Researcher: The target is the bacterial epoxyqueuosine reductase QueH: MKEKLLLHSCCGPCSTACIERLFPDYEITVFYYNPCITDTEEYMKRRESQIRFIEAMNRQHEAPEDRIRFADGDRDTEEYFRRVRGLEQEPEGGARCTVCFRQRLEESARYAKEHGFPLFTTTLTVSPHKDYPLISGIGKDIARETEGVEFLDIDFKKKAGFQRSVALSKEYGLYRQNFCGCEFSRRV

The starting binder is a nanobody, numbered sequentially along its chain: QVQLQESGGGLVQPGGSLRLSCAASGGDFSFFNMSWVRQAPGEGREWVSSIDGNGKFTFYADSVKGRFTIARDNVKNTLYLLMDSLKSDDTAVYYCAKTLMIIGDGGYEHWGQGTQVTVSS

Here is the predicted structure of the unmutated complex.
Amino acid sequence: MKEKLLLHSCCGPCSTACIERLFPDYEITVFYYNPCITDTEEYMKRRESQIRFIEAMNRQHEAPEDRIRFADGDRDTEEYFRRVRGLEQEPEGGARCTVCFRQRLEESARYAKEHGFPLFTTTLTVSPHKDYPLISGIGKDIARETEGVEFLDIDFKKKAGFQRSVALSKEYGLYRQNFCGCEFSRRV
Amino acid sequence: QVQLQESGGGLVQPGGSLRLSCAASGGDFSFFNMSWVRQAPGEGREWVSSIDGNGKFTFYADSVKGRFTIARDNVKNTLYLLMDSLKSDDTAVYYCAKTLMIIGDGGYEHWGQGTQVTVSS
Repeated sequence: MKEKLLLHSCCGPCSTACIERLFPDYEITVFYYNPCITDTEEYMKRRESQIRFIEAMNRQHEAPEDRIRFADGDRDTEEYFRRVRGLEQEPEGGARCTVCFRQRLEESARYAKEHGFPLFTTTLTVSPHKDYPLISGIGKDIARETEGVEFLDIDFKKKAGFQRSVALSKEYGLYRQNFCGCEFSRRV
Repeated sequence: QVQLQESGGGLVQPGGSLRLSCAASGGDFSFFNMSWVRQAPGEGREWVSSIDGNGKFTFYADSVKGRFTIARDNVKNTLYLLMDSLKSDDTAVYYCAKTLMIIGDGGYEHWGQGTQVTVSS
């Protein structure tokens, strides 16, 4: 019997290898919550890629316990702007990104508690550009403060996770982006 | 504050059709994922159908696939459920709900007051 897991997802491509690794052991609900993606077109492109991957997986695995679910939270862009006020000039991977990780993991834990998920984790650790110890620390801190919810501590970039996510994204034809989604990190 | 009000319920014969409406106010309806959920007397809630904010993705419970159609009109801020080939088992109070979850049952944040659908044999 699979244990229920809430998987915070930053984008479809990042989630592919994560879902593949988790699928044997967990009943997965993908939680798309990314208030830092303030551009609506980009937000919707990433959301669509996530949903299409889930649909593709569900067509291949029709047993009820294998069904991957999809939830998304509110946009919360105003709360994101409030939290990062004064950090707009920080480099990617700096203090602004720390605040962004915390906001996403806090809401993931809140959703997990409210909706009966004993475990949550995140696709954020699949990226070679993201600080696993930092993300892991934030997730563990939040879980300690959230009764009945534990953080599943996985470094998804291990076992060639990023390379696998690239391969799966090509196989499923998913939109692959060239920035983290935060407007303050955009190079143009 | 999000507010939802269902209408269009009523009494119908088996094999008949009904169109339910859900008027939404408060907030930007085009960003709301929406579900129809029903509750028969003495039973728990049963998820019926979901649709995402822009209407691109629709999902149905197995019990209603091929008979029910979910739709939305983001200009009129209205959610619809077109119910065809109604059966006595469809008798229930039907609620619209704003939801976080469009694949799977759950994630409901706001509910309407419900509209009664009765399929008499």

Modeller: Every effect on binding described here comes from predicted structures, not from laboratory measurements.

Researcher: The binder's Met101, in CDR3, rests against the target's Arg69 and Ala71. Would the nanobody bind better or worse after p.Met101Ile?

Modeller: Neither, it is predicted to be similar, so the starting sequence remains the working design. Ile101 keeps Ala71 but loses Arg69. Elsewhere, binder Asp105 gains a backbone hydrogen bond to Arg69, while binder Leu100 stops leaning on target Asp72. These changes may cancel out.

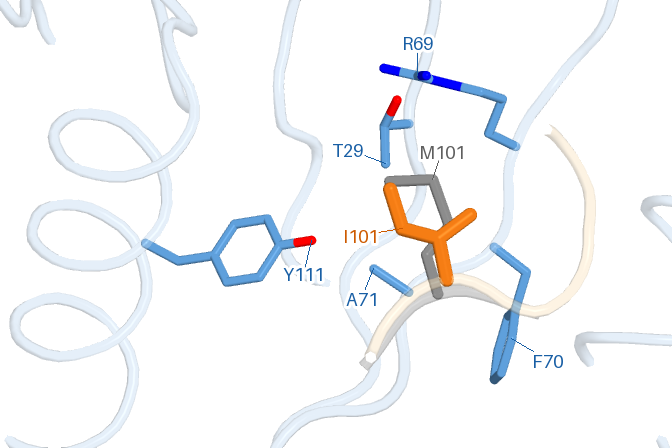
The p.Met101Ile site, with the old side chain gray, the new one orange, and target residues including Arg69 and Ala71 blue. Each close-up shows one of several predicted models, with close polar atoms joined by dashes; the text goes by what most predictions agree on, which may be fewer bonds.

Researcher: In CDR2, Phe57 lies against the target's helical residues Glu48 and Ile51. Does p.Phe57Tyr enhance binding?

Modeller: No, predicted binding is essentially unaltered, and Phe57 stays. Tyrosine touches Ile51 but no longer Glu48, suggesting that an aromatic ring against Ile51 suffices and the hydroxyl adds little.

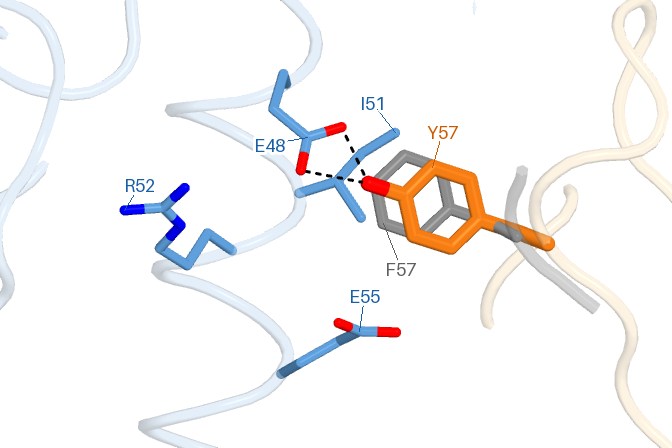
The p.Phe57Tyr site with target Glu48, Ile51, Arg52 and Glu55.

Researcher: Tyr108 in CDR3 has no stable contact with QueH. I'm curious whether p.Tyr108Gln leaves the target bound more firmly.

Modeller: Yes, more firmly in the prediction, so Gln108 enters the working design. It makes no lasting contact either, and binder Leu100 loses its packing against target Asp72. The contacts don't explain the gain.

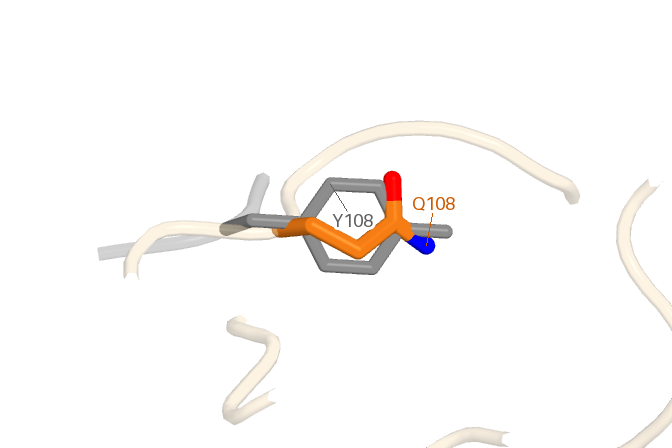
The p.Tyr108Gln site, with no target residue near enough to draw.

Researcher: Gly104 in CDR3 only grazes the target's Arg69. Estimate whether p.Gly104Ile improves, impairs or maintains binding.

Modeller: It likely impairs it severely, by the prediction, so Gly104 is kept. The nanobody can no longer be placed reliably on QueH. The loop may need glycine's backbone freedom, or lack room for a branched side chain.

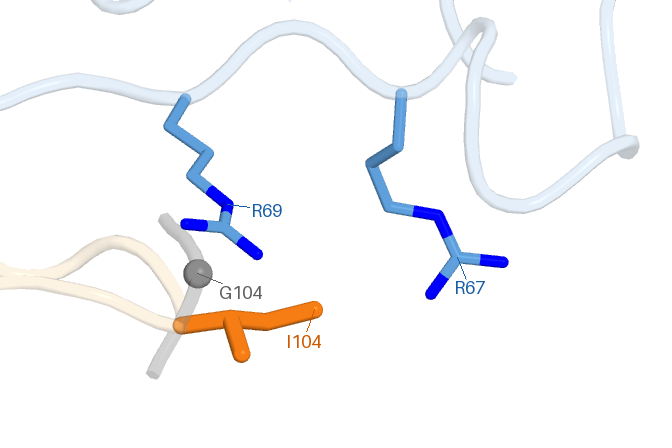
The p.Gly104Ile variant laid onto the earlier design's pose, with target Arg67 and Arg69.

Researcher: Ile102 in CDR3 sits against the target's Phe70, and their backbones share a hydrogen bond. What's the verdict on p.Ile102Trp?

Modeller: Unfavourable, with far weaker predicted binding, and Ile102 stays. No dependable arrangement of the complex emerges. The large indole plausibly cannot fit while the loop's backbone pairs with the target strand carrying Phe70.

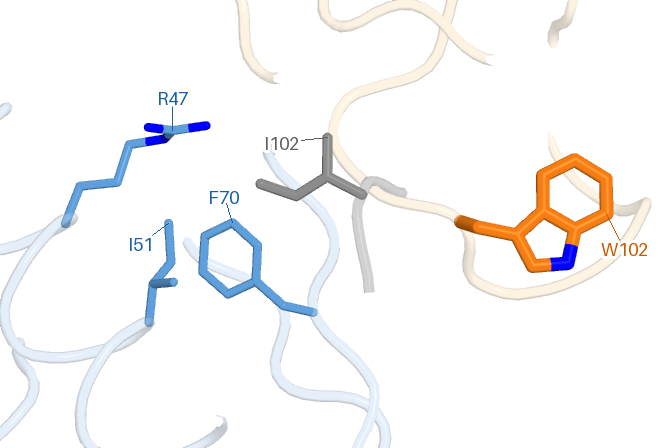
The p.Ile102Trp variant laid onto the earlier design's pose, with target Arg47, Ile51 and Phe70.

Researcher: Leu100 in CDR3 bonds backbone to backbone with target Asp72 and touches Tyr111 on a target helix. How does p.Leu100Thr stack up against the working design?

Modeller: Ahead of it on predicted binding, so Thr100 is carried forward alongside Gln108. Threonine preserves both interactions and adds a hydrogen bond to Tyr111. A small polar side chain probably suits this spot because tyrosine offers a hydroxyl as well as a ring.

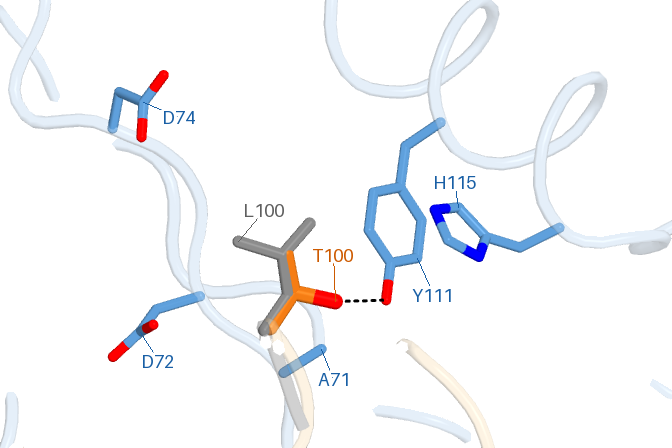
The p.Leu100Thr site with target residues including Asp72, Tyr111 and His115.

Researcher: Lys56 in CDR2 forms a salt bridge with target Glu48. Would binding be better or worse after p.Lys56Arg?

Modeller: Neither, it is expected to be similar, and Lys56 remains. Arginine keeps the bridge but brings its positive charge near the target's Arg52, which may offset any benefit from its broader charged group.

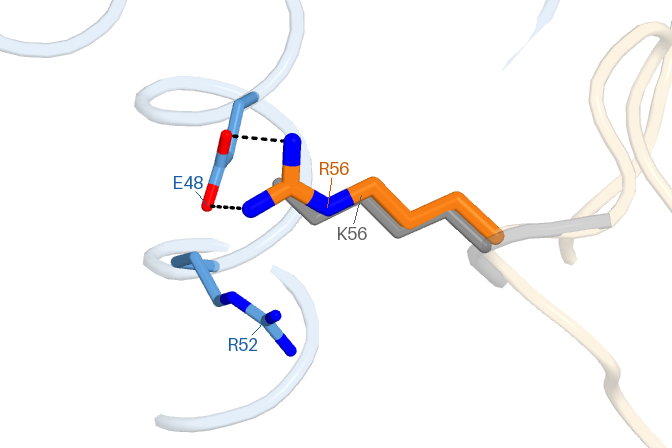
The p.Lys56Arg site with target Glu48 and Arg52.

Researcher: The binder's Met101 still contacts target Arg69 and Ala71. With Thr100 and Gln108 in place, does p.Met101Ile enhance binding?

Modeller: Yes, it enhances predicted binding, and Ile101 joins the working design. Again it touches only Ala71, so the contacts don't account for the improvement. Isoleucine branches at its beta carbon and favours an extended backbone, which might help pairing with the target strand. Since the same mutation is neutral in the starting sequence, its value seems to depend on Thr100, Gln108 or both.

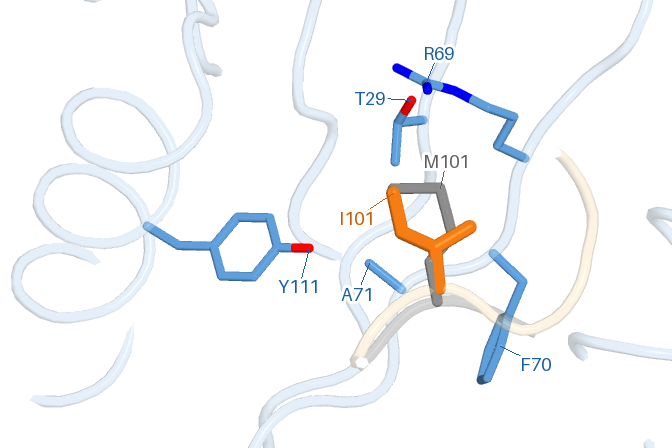
The p.Met101Ile site with target residues including Arg69, Phe70 and Ala71.

Researcher: Asp52 in CDR2 makes a salt bridge to Arg47 on a target helix. Does p.Asp52Gln leave QueH held more firmly than the working design does?

Modeller: No, far less firmly according to the prediction, so Asp52 is retained. The binder's position becomes uncertain. Glutamine is longer and uncharged, which suggests that a short acidic side chain opposite Arg47 is an important anchor.

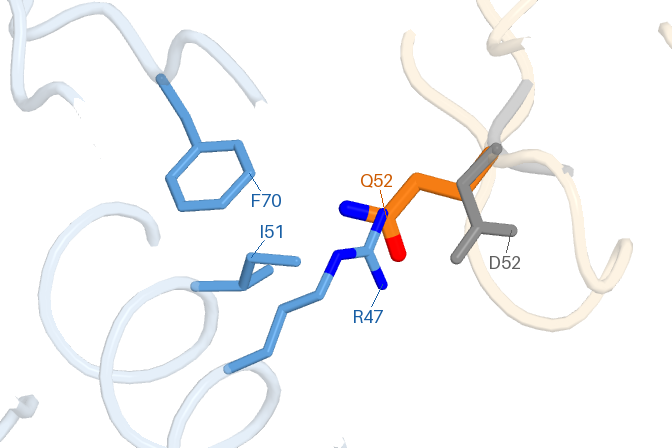
The p.Asp52Gln variant laid onto the earlier design's pose, with target Arg47, Ile51 and Phe70.

Researcher: Phe32 in CDR1 has no consistent partner on the target. Would you estimate that p.Phe32Met improves, impairs or maintains binding?

Modeller: It likely maintains it, as modelled, and Phe32 stays. Methionine doesn't engage QueH steadily either, so this exchange of hydrophobic residues probably matters little to the interface.

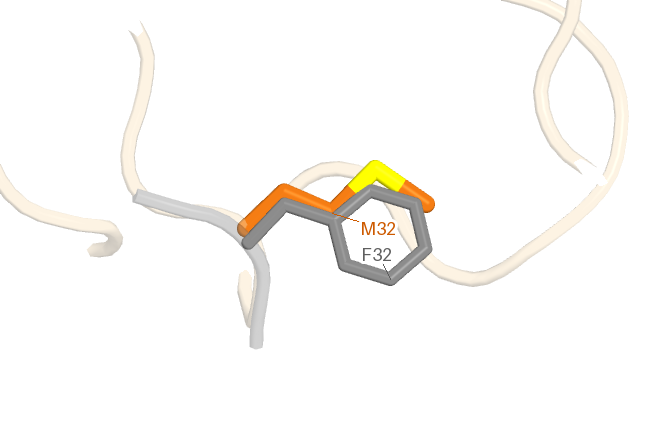
The p.Phe32Met site, with no target residue close enough to show.

Researcher: The binder's Thr100 pairs with the backbone of target Asp72, and both touches and hydrogen-bonds to target Tyr111. What's the verdict on p.Thr100Tyr?

Modeller: Unfavourable, with much weaker computed binding, so Thr100 remains. Tyrosine keeps the backbone bond and the packing with Tyr111, but loses the hydrogen bond to that residue. It reaches target His115 instead, lying against it and forming a hydrogen bond. The new contacts apparently don't compensate, perhaps because the bulky ring strains the loop's fit.

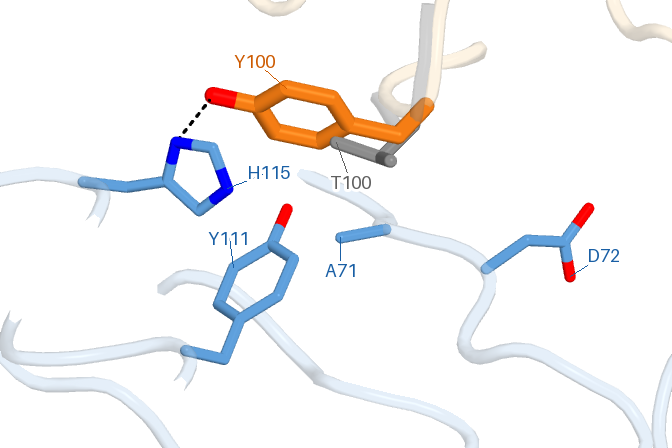
The p.Thr100Tyr site with target Ala71, Asp72, Tyr111 and His115.

Researcher: The binder's Ile102 holds target Phe70 through packing and a backbone hydrogen bond. How does p.Ile102Leu compare with the working design?

Modeller: Roughly level in predicted binding, and Ile102 is kept. Leucine reproduces both interactions with Phe70, so an aliphatic side chain of this size seems adequate with either branching pattern.

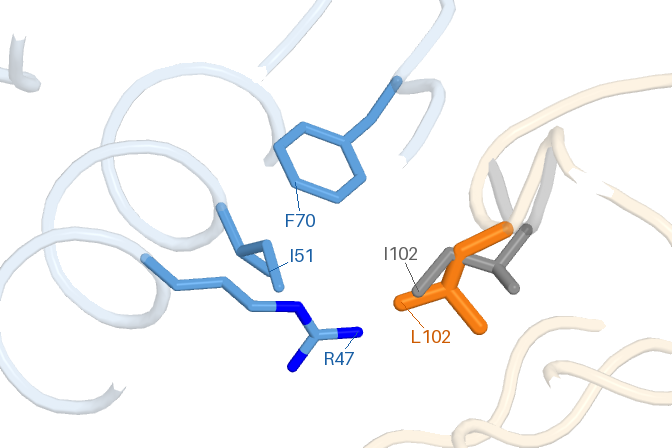
The p.Ile102Leu site with target Arg47, Ile51 and Phe70.

Researcher: Next door, the binder's Ile101 touches target Ala71. Would the nanobody bind better or worse after p.Ile101Leu?

Modeller: Much worse, the prediction suggests, so Ile101 stays. Leucine contacts target Arg69 as well as Ala71, just as methionine does. Both lack isoleucine's beta branch and both trail it once Thr100 and Gln108 are present, so backbone preference may matter more than reaching Arg69. The contacts alone don't explain so large a drop.

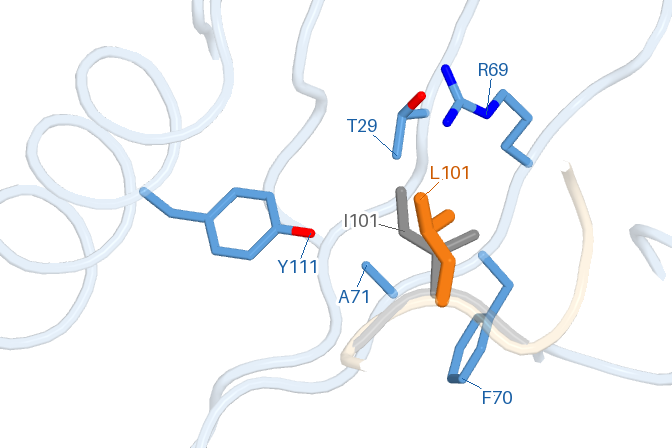
The p.Ile101Leu site with target residues including Arg69, Phe70 and Ala71.

Researcher: Back at binder Ile102, with its backbone bond and side-chain contact to target Phe70, does p.Ile102Gln enhance binding?

Modeller: No, it greatly reduces predicted binding, and the working design is unchanged. The complex has no trustworthy geometry. Glutamine could in principle make the same backbone bond, so the likelier problem is its polar amide beside the hydrophobic Phe70. Taken with leucine and tryptophan, this points to a need for both moderate size and nonpolar character.

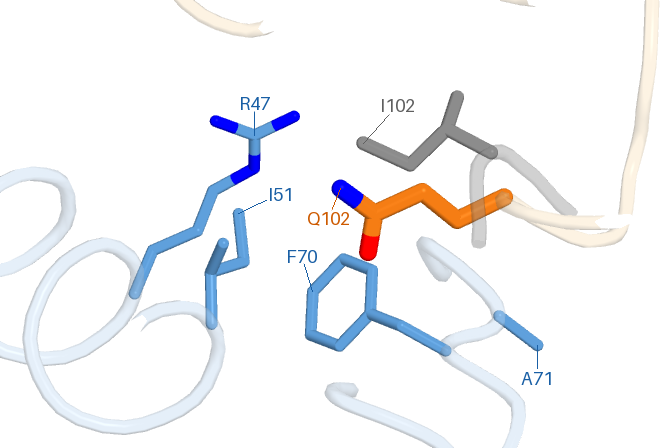
The p.Ile102Gln variant laid onto the earlier design's pose, with target Arg47, Ile51, Phe70 and Ala71.

Researcher: Binder Thr100 has its backbone bond to target Asp72, plus packing and a hydrogen bond with target Tyr111. I'd value your view on whether p.Thr100Val leaves QueH bound more firmly.

Modeller: No, far less firmly as computed, so Thr100 stays. The binder's placement is too uncertain to read contacts from. Valine has nearly threonine's shape, with a methyl replacing the hydroxyl, which implicates the hydrogen bond to Tyr111. Yet leucine also lacks a hydroxyl and still docks in the earlier designs. Its longer side chain may provide packing that valine cannot.

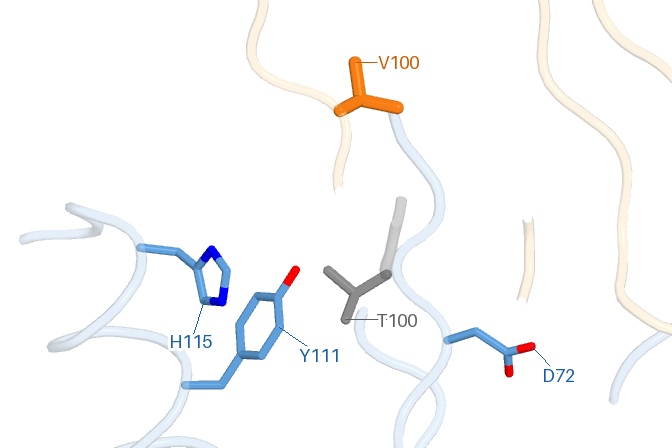
The p.Thr100Val variant laid onto the earlier design's pose, with target Asp72, Tyr111 and His115.

Researcher: Which design ranks highest overall?

Modeller: The one carrying p.Leu100Thr + p.Met101Ile + p.Tyr108Gln. It is predicted to bind far better than the start, with a confidently modelled interface. Its sequence is: QVQLQESGGGLVQPGGSLRLSCAASGGDFSFFNMSWVRQAPGEGREWVSSIDGNGKFTFYADSVKGRFTIARDNVKNTLYLLMDSLKSDDTAVYYCAKTTIIIGDGGQEHWGQGTQVTVSS

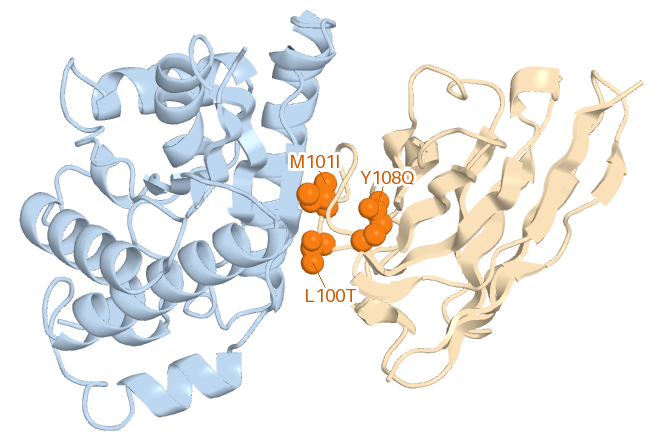
The whole final complex, with QueH pale blue, the nanobody pale orange, and side chains that differ from the start as orange spheres.

Researcher: What does this target want from a binder?

Modeller: The predictions favour a CDR3 that runs along the target strand from Arg69 to Asp72. Binder Thr100 pairs with the backbone of Asp72, Ile102 and Ile103 pair with that of Phe70, and Asp105 makes a backbone hydrogen bond to Arg69. Ile103 also nestles against target Ile54, Arg69 and Phe70. Among the side chains compared, the preference is for threonine at 100 to hydrogen-bond with target Tyr111, isoleucine at 101 against target Ala71, and isoleucine or leucine at 102. Glycine is favoured at 104, as is glutamine at 108 despite having no steady contact.

Around that loop, the modelled interface relies on complementary charges: binder Asp52 with target Arg47, lysine or arginine at 56 with target Glu48, and framework Asp62 with target Arg67. Binder Phe57 and Phe59 cover the target helix between Glu48 and Glu55, and binder Asn33 hydrogen-bonds to target Asp72. No mutation here probes binder positions 33, 59, 62, 103 or 105, so their roles rest on modelled contacts alone.

In the binder, the predictions argue against replacing the acid at 52 with glutamine, putting large aromatics at 100 or 102, making 102 polar or adding bulk at 104. They also warn against assuming that similar side chains are interchangeable, since valine at 100 and leucine at 101 each cost a great deal of predicted binding.